Reading the interface between a minibinder and DinB

The binder covers a patch of the damage-inducible protein DinB, from Bacillales, where helices bearing aromatic side chains meet a short stretch of strand and loops rich in proline and glycine.

Target sequence, possibly one domain of the protein: MYRVAEDFVKDWAISSKGALKVMQAIPDDKMHIAIVDEHNSLGWLSWHLVSVAGAFGHFAGLQIPGPGPDMPQPETMAGIIEKYEMVREAYKKEAAALTEEQLLEEVPAFGGMMKRGELLGKVISHQTHHIGQMTVLLRQAGLAVPPVMGPTKEMQ

Starting binder, a helical design of 68 residues: SKYYKGTEDPENRRILLSWAEFLWKQAKKAGEDDLAEELEELIEAFKAGASDEAIAKLVSKVIEALAQ

In silico complex, binder last:
């Protein structure tokens, strides 16, 4: 639950930078990597972060421009990263202007209504969850795992 | 000023519909039929001029489904 815009902006900067670091660690020829063929791949998870962060931000009342109804998942990580950076910058601008009153306003979410500051907390949690999935897939693929929360074995 | 406008602001309504249509195409391509059906219901209700309360209920269900 965020009651102060600056608290969310700081957490968003950390969380979205972590997402970018993980996406940047994916070579294009490894975008298909998943635990099993039927499960979500690194490429899919990267695009899912863009899609959910963008849509949730807009549903929370932030002016987050969409990629357009016809935009397919990009075939390269650079294409996905470009779209994520657009969403990342829009969040930074929109969230910085939020007042405490606006954070207490209710928005539709999760089968009911919740405070905008609570939905913004769900955005952070959703990213943390999928970043965790992606770091496991990076290790299984033999790729370097970036420091999302702190030093990794690859840095030692 | 308020950040959530529902269907009250024409520009916000246009952007919300654009997001819903984008997500619908992604769900169909991925074979996520239940999510695609929820998004179709939201899009149809929005185009039919459904009440803000009806739209909010459908958005709430879509957010829950997307969080998977």

Every structure and outcome here is computed, and none is measured in a laboratory. Mutations are always in the binder. Each mutant is built on and compared with the baseline, the best design up to that point.

Mutant 1 is Trp24Val. Trp24, in the binder's second helix, has no lasting contact with the target. Is the change predicted to weaken binding?

Result: No, predicted binding is stronger, and Trp24Val enters the baseline. Val24 makes no steady contact either. Binder Trp19 moves from target Gly54, His58 and Ile64 toward Gly68 and Pro69, and binder Ser18 also meets Pro69. The effect seems indirect, perhaps through how the helix settles.

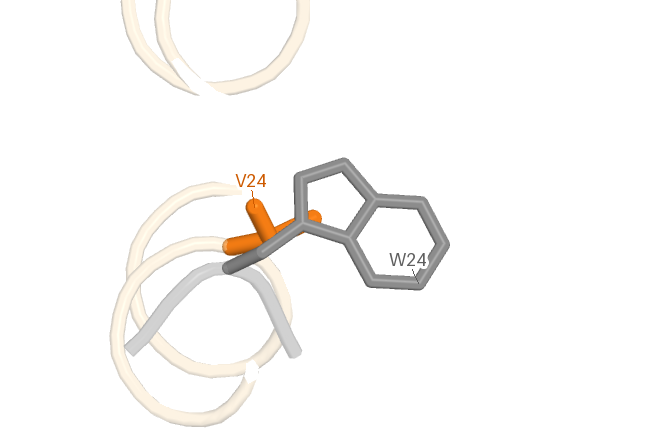
Trp24Val with the old binder overlaid on the new pose, old side chain gray and new orange; target residues, blue in these close-ups, are too distant to appear. Here and below, any dashes link polar atoms that lie close in one sampled model; the discussion ignores those that don't recur across predictions.

Mutant 2 is Leu16Lys + Ala67Glu. Leu16, in the second helix, rests on target Phe59, and Ala67, in the fourth, on target Phe56 and Phe110. What is the model's verdict?

Result: Very unfavourable; predicted binding falls sharply. The binder shifts, Lys16 lies against target Phe59 and Ala109, and Glu67 trades its aromatic partners for a salt bridge with target Lys122. Charges probably suit this nonpolar surface poorly, though either mutation could be responsible.

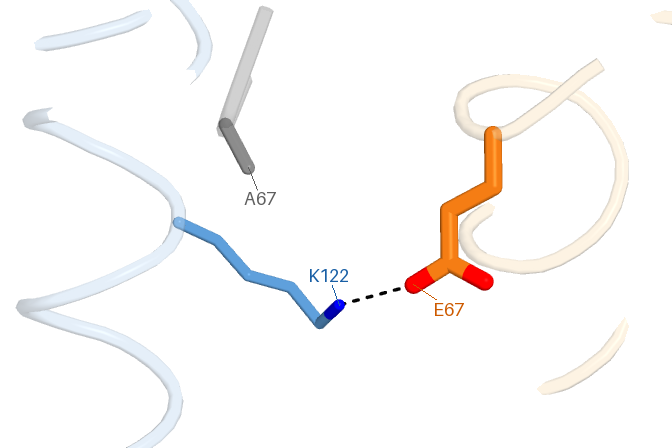
Ala67Glu with target Lys122, the old binder overlaid on the new pose.

Mutant 3 is Lys25Arg. In the baseline, Lys25 of the second helix has no steady partner on the target. Is affinity expected to increase?

Result: Yes, an increase is expected, and Arg25 is kept. It forms a salt bridge with target Asp70, which the starting design's lysine also reached. Arginine's longer, forked side chain probably holds the carboxylate more reliably.

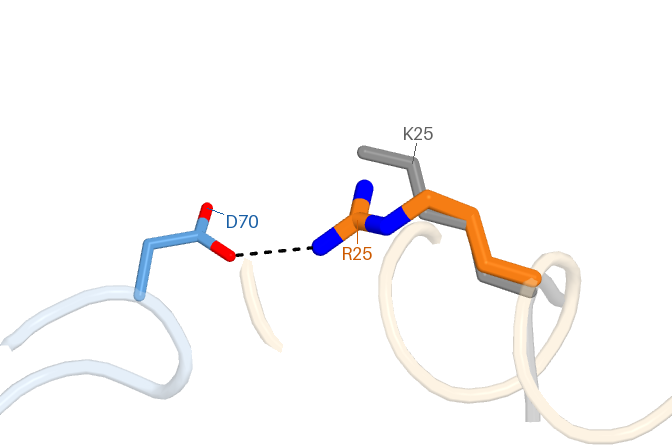
Lys25Arg with target Asp70.

Mutant 4 is Lys2Tyr + Tyr4Phe + Ser18Leu. In the first helix, Lys2 forms a salt bridge with target Glu94 and the Tyr4 backbone hydrogen-bonds to target Arg116. Ser18 touches target Pro69. Does this set raise, lower or preserve predicted binding?

Result: It raises it, and all three mutations are carried forward. Tyr2 only grazes target Glu105 and Arg116, Phe4 sits on target Pro108, and Leu18 stays on Pro69. Binder Tyr3 moves onto target His58 and Phe59. Aromatic rings pack well against proline, but no single mutation can be credited.

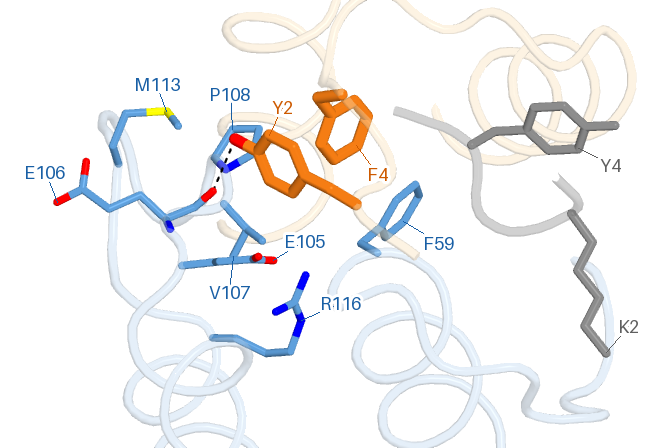
Lys2Tyr and Tyr4Phe near target Glu105, Pro108 and Arg116, the old binder overlaid on the new pose.

Mutant 5 is Ser60Gly. Ser60, in the fourth helix, lies against target Pro108 and Ala109 and hydrogen-bonds to the backbone of target Phe110, Gly111 and Gly112. In the model, does the complex tighten or loosen?

Result: It loosens greatly. Gly60 keeps only the backbone-to-backbone bond with Phe110. The serine hydroxyl probably anchors this target loop, and glycine may also make the helix less stable.

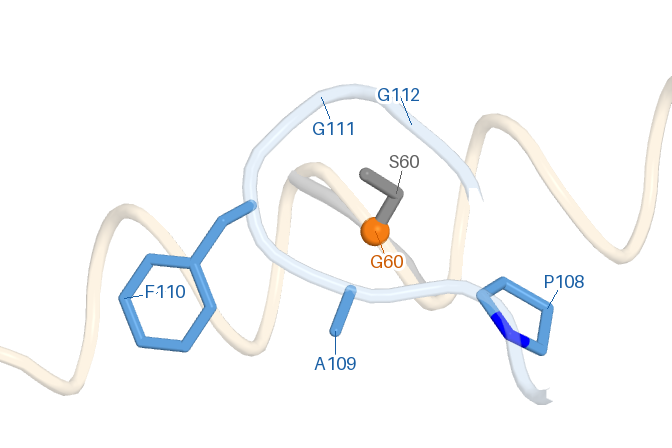
Ser60Gly with the target stretch from Pro108 to Gly112.

Mutant 6 is Leu16Asn + Ser60Gly. Leu16 touches target Phe59, while Ser60 binds the loop around target Phe110. Would the model call this a weaker binder?

Result: Yes, much weaker in the prediction. The binder repositions, Asn16 hydrogen-bonds to target His58, and Gly60 leaves its partners and just brushes target Met114. Ser60Gly was very costly alone, so this says little about Asn16.

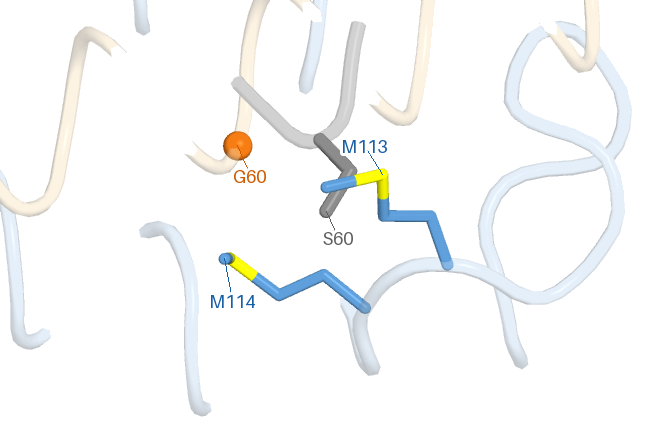
Ser60Gly with target Met113 and Met114, the old binder overlaid on the new pose.

Mutant 7 is Tyr2Asn + Leu16Arg + Ile63Val. Tyr2 grazes target Glu105 and Arg116, and Leu16 meets target Phe59. Ile63, in the fourth helix, nestles among target Phe56, Phe59, Ala109, Phe110 and Leu119. How does the model judge this combination?

Result: Very unfavourably; predicted binding drops steeply. Asn2 hardly reaches Glu105, Arg16 hardly reaches Phe59, and the shorter Val63 loses Leu119. Thinner hydrophobic packing is a plausible cause, though the mutations are not separated.

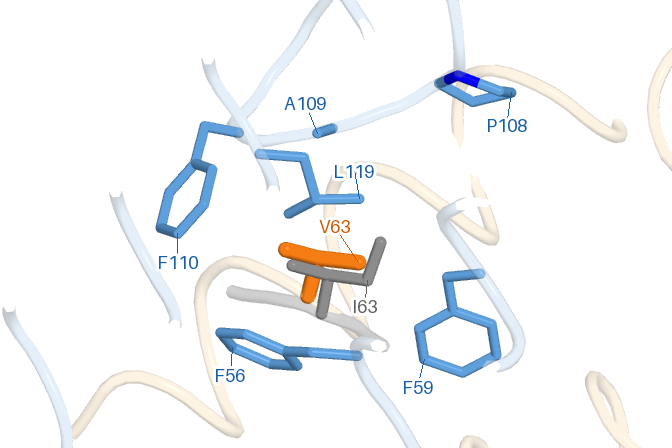
Ile63Val among target Phe56, Phe59, Phe110 and Leu119.

Mutant 8 is Val62Leu. Val62, in the fourth helix, leans on target Phe59. Should we expect higher affinity?

Result: No, a large decrease is expected. Leu62 still touches Phe59, but binder Tyr3 loses that ring, binder Phe4 loses target Pro108, and binder Ser60 loses its backbone-to-backbone bond with target Phe110. The extra bulk may pry neighbouring contacts apart.

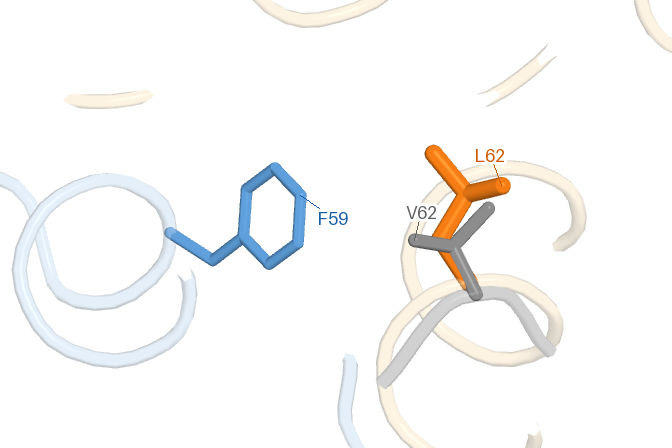
Val62Leu with target Phe59.

Mutant 9 is Leu16Asn + Leu18Ser. These second-helix leucines touch target Phe59 and Pro69, respectively. Does predicted binding rise, fall or hold?

Result: It falls. The pose changes, Ser18 keeps Pro69, and Asn16 gives up Phe59 for a hydrogen bond with target His58. Since position 18 retains its partner, the lost packing at position 16 is the likelier cause.

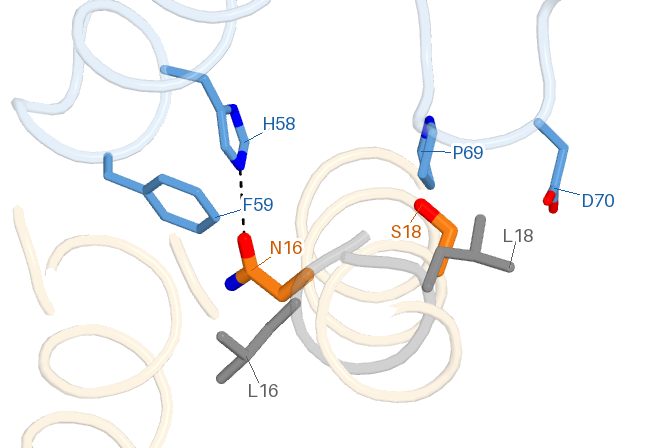
Leu16Asn and Leu18Ser with target His58, Phe59, Pro69 and Asp70.

Mutant 10 is Phe46Tyr. Phe46, in the third helix, makes no consistent contact with the target. Does the modelled complex become tighter or looser?

Result: Looser. Tyr46 also stays off the target, while binder Trp19 loses target Phe59. The contacts do not explain why the added hydroxyl matters.

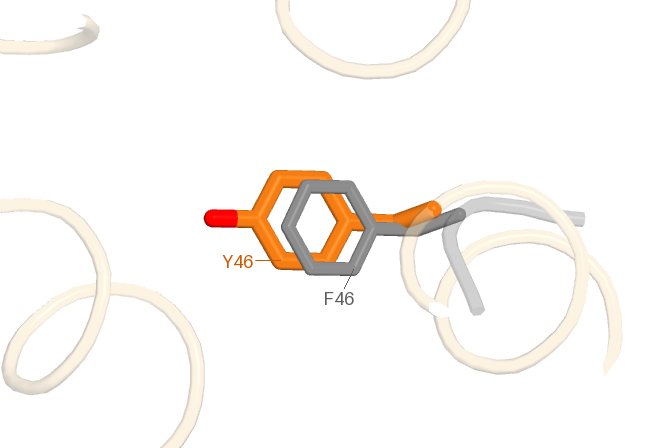
Phe46Tyr, with no target residue near enough to draw.

Mutant 11 is Tyr2Asp + Ala56Tyr + Glu64Met. Tyr2 skims target Glu105 and Arg116. In the fourth helix, Ala56 touches target Pro108 and Glu64 touches target Phe110. Do these changes weaken predicted binding?

Result: Yes, by a wide margin. Asp2 has no steady partner, Tyr56 adds target Met113, and Met64 stays on Phe110. The binder shifts, and its Tyr3 and Trp19 both leave target Phe59. Crowding at position 56 is one possible cause among several.

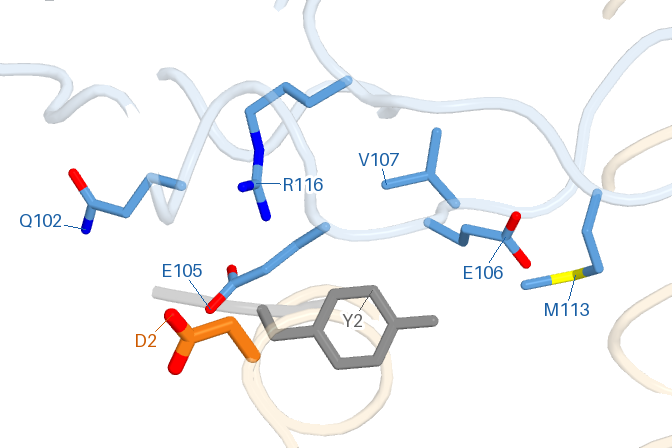
Tyr2Asp near target Gln102, Glu105 and Arg116.

Mutant 12 is Trp19His + Ala56Trp. Trp19, in the second helix, spans target Ala55, Phe59, Gly68 and Pro69, while Ala56 sits against target Pro108. What verdict does the prediction give?

Result: Strongly unfavourable; modelled binding goes far down. His19 keeps only Ala55 and Pro69. Trp56 extends to target Gly111, Gly112 and Met113, but binder Phe4 and Ser60 lose Pro108. The smaller ring may cover too little, the larger one may displace its neighbours, or both.

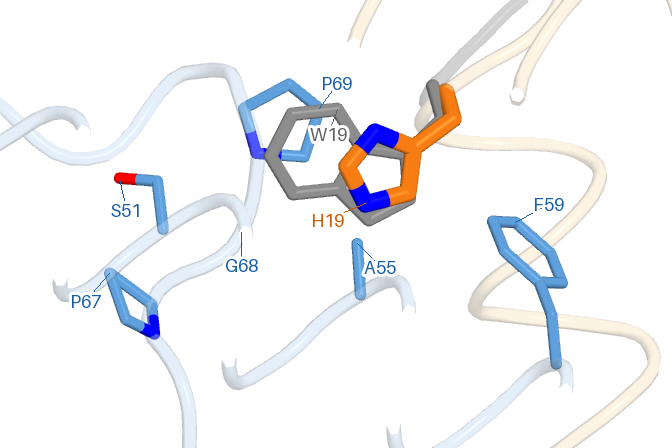
Trp19His with target Ala55, Phe59, Gly68 and Pro69.

Mutant 13 is Tyr2Glu + Leu18Ser. Tyr2 has only glancing contact with target Glu105 and Arg116, and Leu18 rests on target Pro69. Is a gain in affinity expected?

Result: Yes, a gain is expected, and both mutations join the baseline. Ser18 keeps Pro69. Target Glu105 now hydrogen-bonds with binder Ser1 and the backbones of Glu2 and Tyr3, while Tyr3 leaves target His58 and Phe59. The benefit may come from seating the start of the chain, rather than from the new charge. Serine's acceptance here also supports suspecting Asn16 in mutant 9.

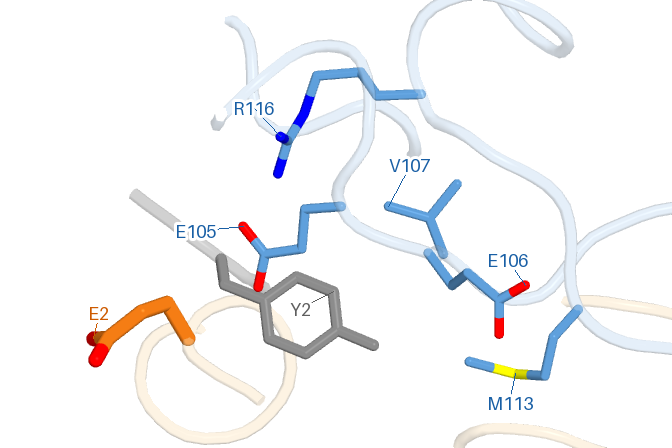
Tyr2Glu near target Glu105, Glu106 and Arg116.

Mutant 14 is Ile63Met. Ile63 occupies the pocket formed by target Phe56, Phe59, Ala109, Phe110 and Leu119. Does methionine raise, lower or preserve computed binding?

Result: It lowers it greatly. Met63 touches the same residues, yet binder Ser1 and Glu2 lose target Glu105. The pocket contacts alone do not explain this; rigid, branched isoleucine may simply fit better than flexible methionine.

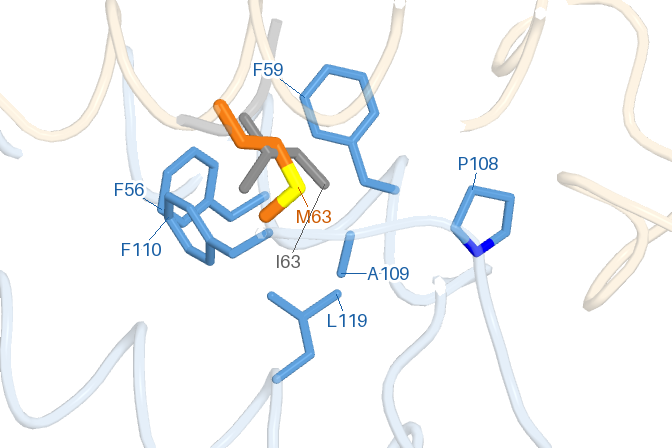
Ile63Met among target Phe56, Phe59, Phe110 and Leu119.

Mutant 15 is Glu2Asn + Leu16His + Ile63Val. The Glu2 backbone binds target Glu105, Leu16 touches target Phe59, and Ile63 reaches target Leu119 in the pocket. Does the model tighten or loosen the complex?

Result: The modelled complex is far looser. Asn2 keeps the backbone bond, although binder Ser1 loses Glu105. His16 retains Phe59 and hydrogen-bonds to target His58. Val63 again falls short of Leu119, which makes it a suspect without isolating it.

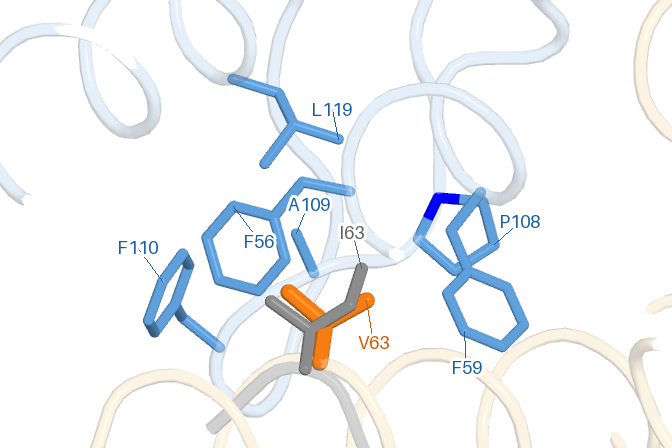
Ile63Val with target Phe56, Phe59, Phe110 and Leu119.

Mutant 16 is Ala56Glu. The methyl group of Ala56 meets target Pro108. Is the mutant a weaker binder in the prediction?

Result: Yes, it is predicted to be weaker. Glu56 adds target Met113, but binder Ser1 and Tyr3 lose their hydrogen bonds to target Glu105, and binder Glu2 sits near that like charge. As with tyrosine and tryptophan here, a larger side chain seems to disturb nearby packing.

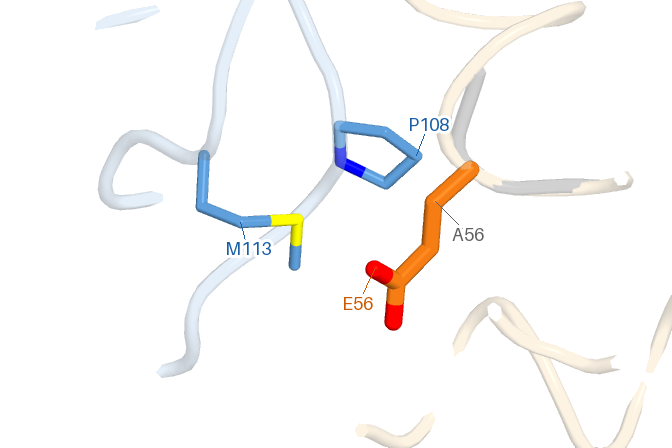
Ala56Glu with target Pro108 and Met113.

Mutant 17 is Glu2Arg + Leu66Met. Glu2 bonds through its backbone to target Glu105, and Leu66, in the fourth helix, rests on target Phe56. How does the model rate the pair?

Result: Very unfavourably; predicted binding declines sharply. Met66 adds target Val52 and Ala55, but Arg2 only brushes target Glu106, and the first three binder residues all lose their bonds to Glu105. That release may explain the decline, though either mutation could cause it.

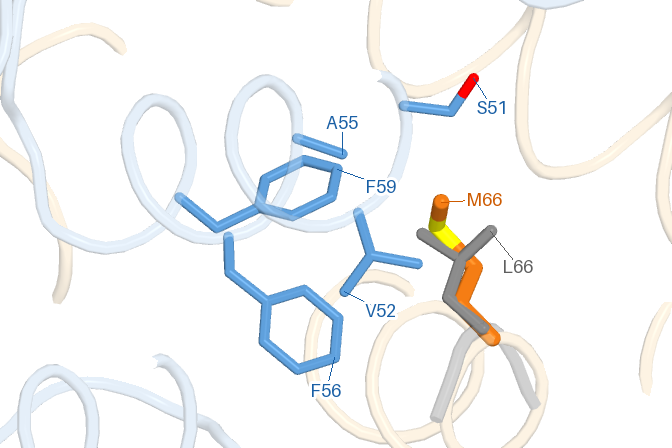
Leu66Met with target Val52, Ala55 and Phe56.

The best design overall is mutant 13, which carries Lys2Glu + Tyr4Phe + Trp24Val + Lys25Arg relative to the start. It is predicted to bind far better than the starting design, and its interface is modelled with confidence.

Final sequence: SEYFKGTEDPENRRILLSWAEFLVRQAKKAGEDDLAEELEELIEAFKAGASDEAIAKLVSKVIEALAQ

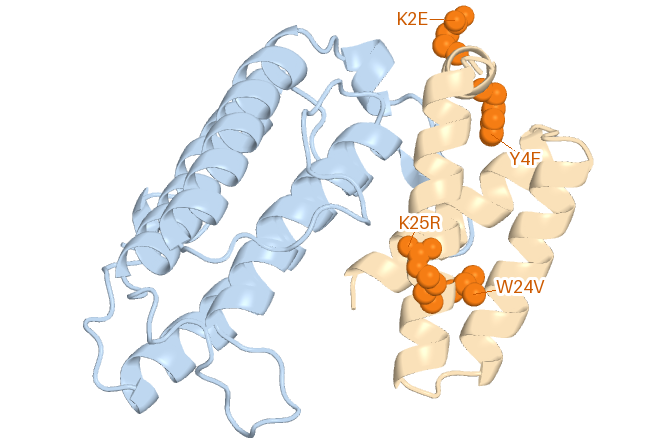
The final complex, with the target pale blue, the binder pale orange and side chains that differ from the start as orange spheres.

The predictions favor a closely fitted hydrophobic centre: binder Ile63 in the pocket of target Phe56, Phe59, Phe110 and Leu119, compact Val62 on target Phe59, and a small Ala56 on target Pro108. Binder Ser60 supplies a hydroxyl for the target backbone from Phe110 to Gly112. Binder Leu16, Trp19, Leu66 and Ala67 also look worth keeping, though they were changed only in combinations.

At the edges, the predictions favor binder Arg25 opposite target Asp70, and a chain start that hydrogen-bonds to target Glu105, with binder Phe4 on target Pro108. Away from the interface, they prefer binder Val24 and Phe46. They discourage glycine at binder position 60, extra bulk at 56 or 62, a different shape at 63, and probably polar or charged residues at 16.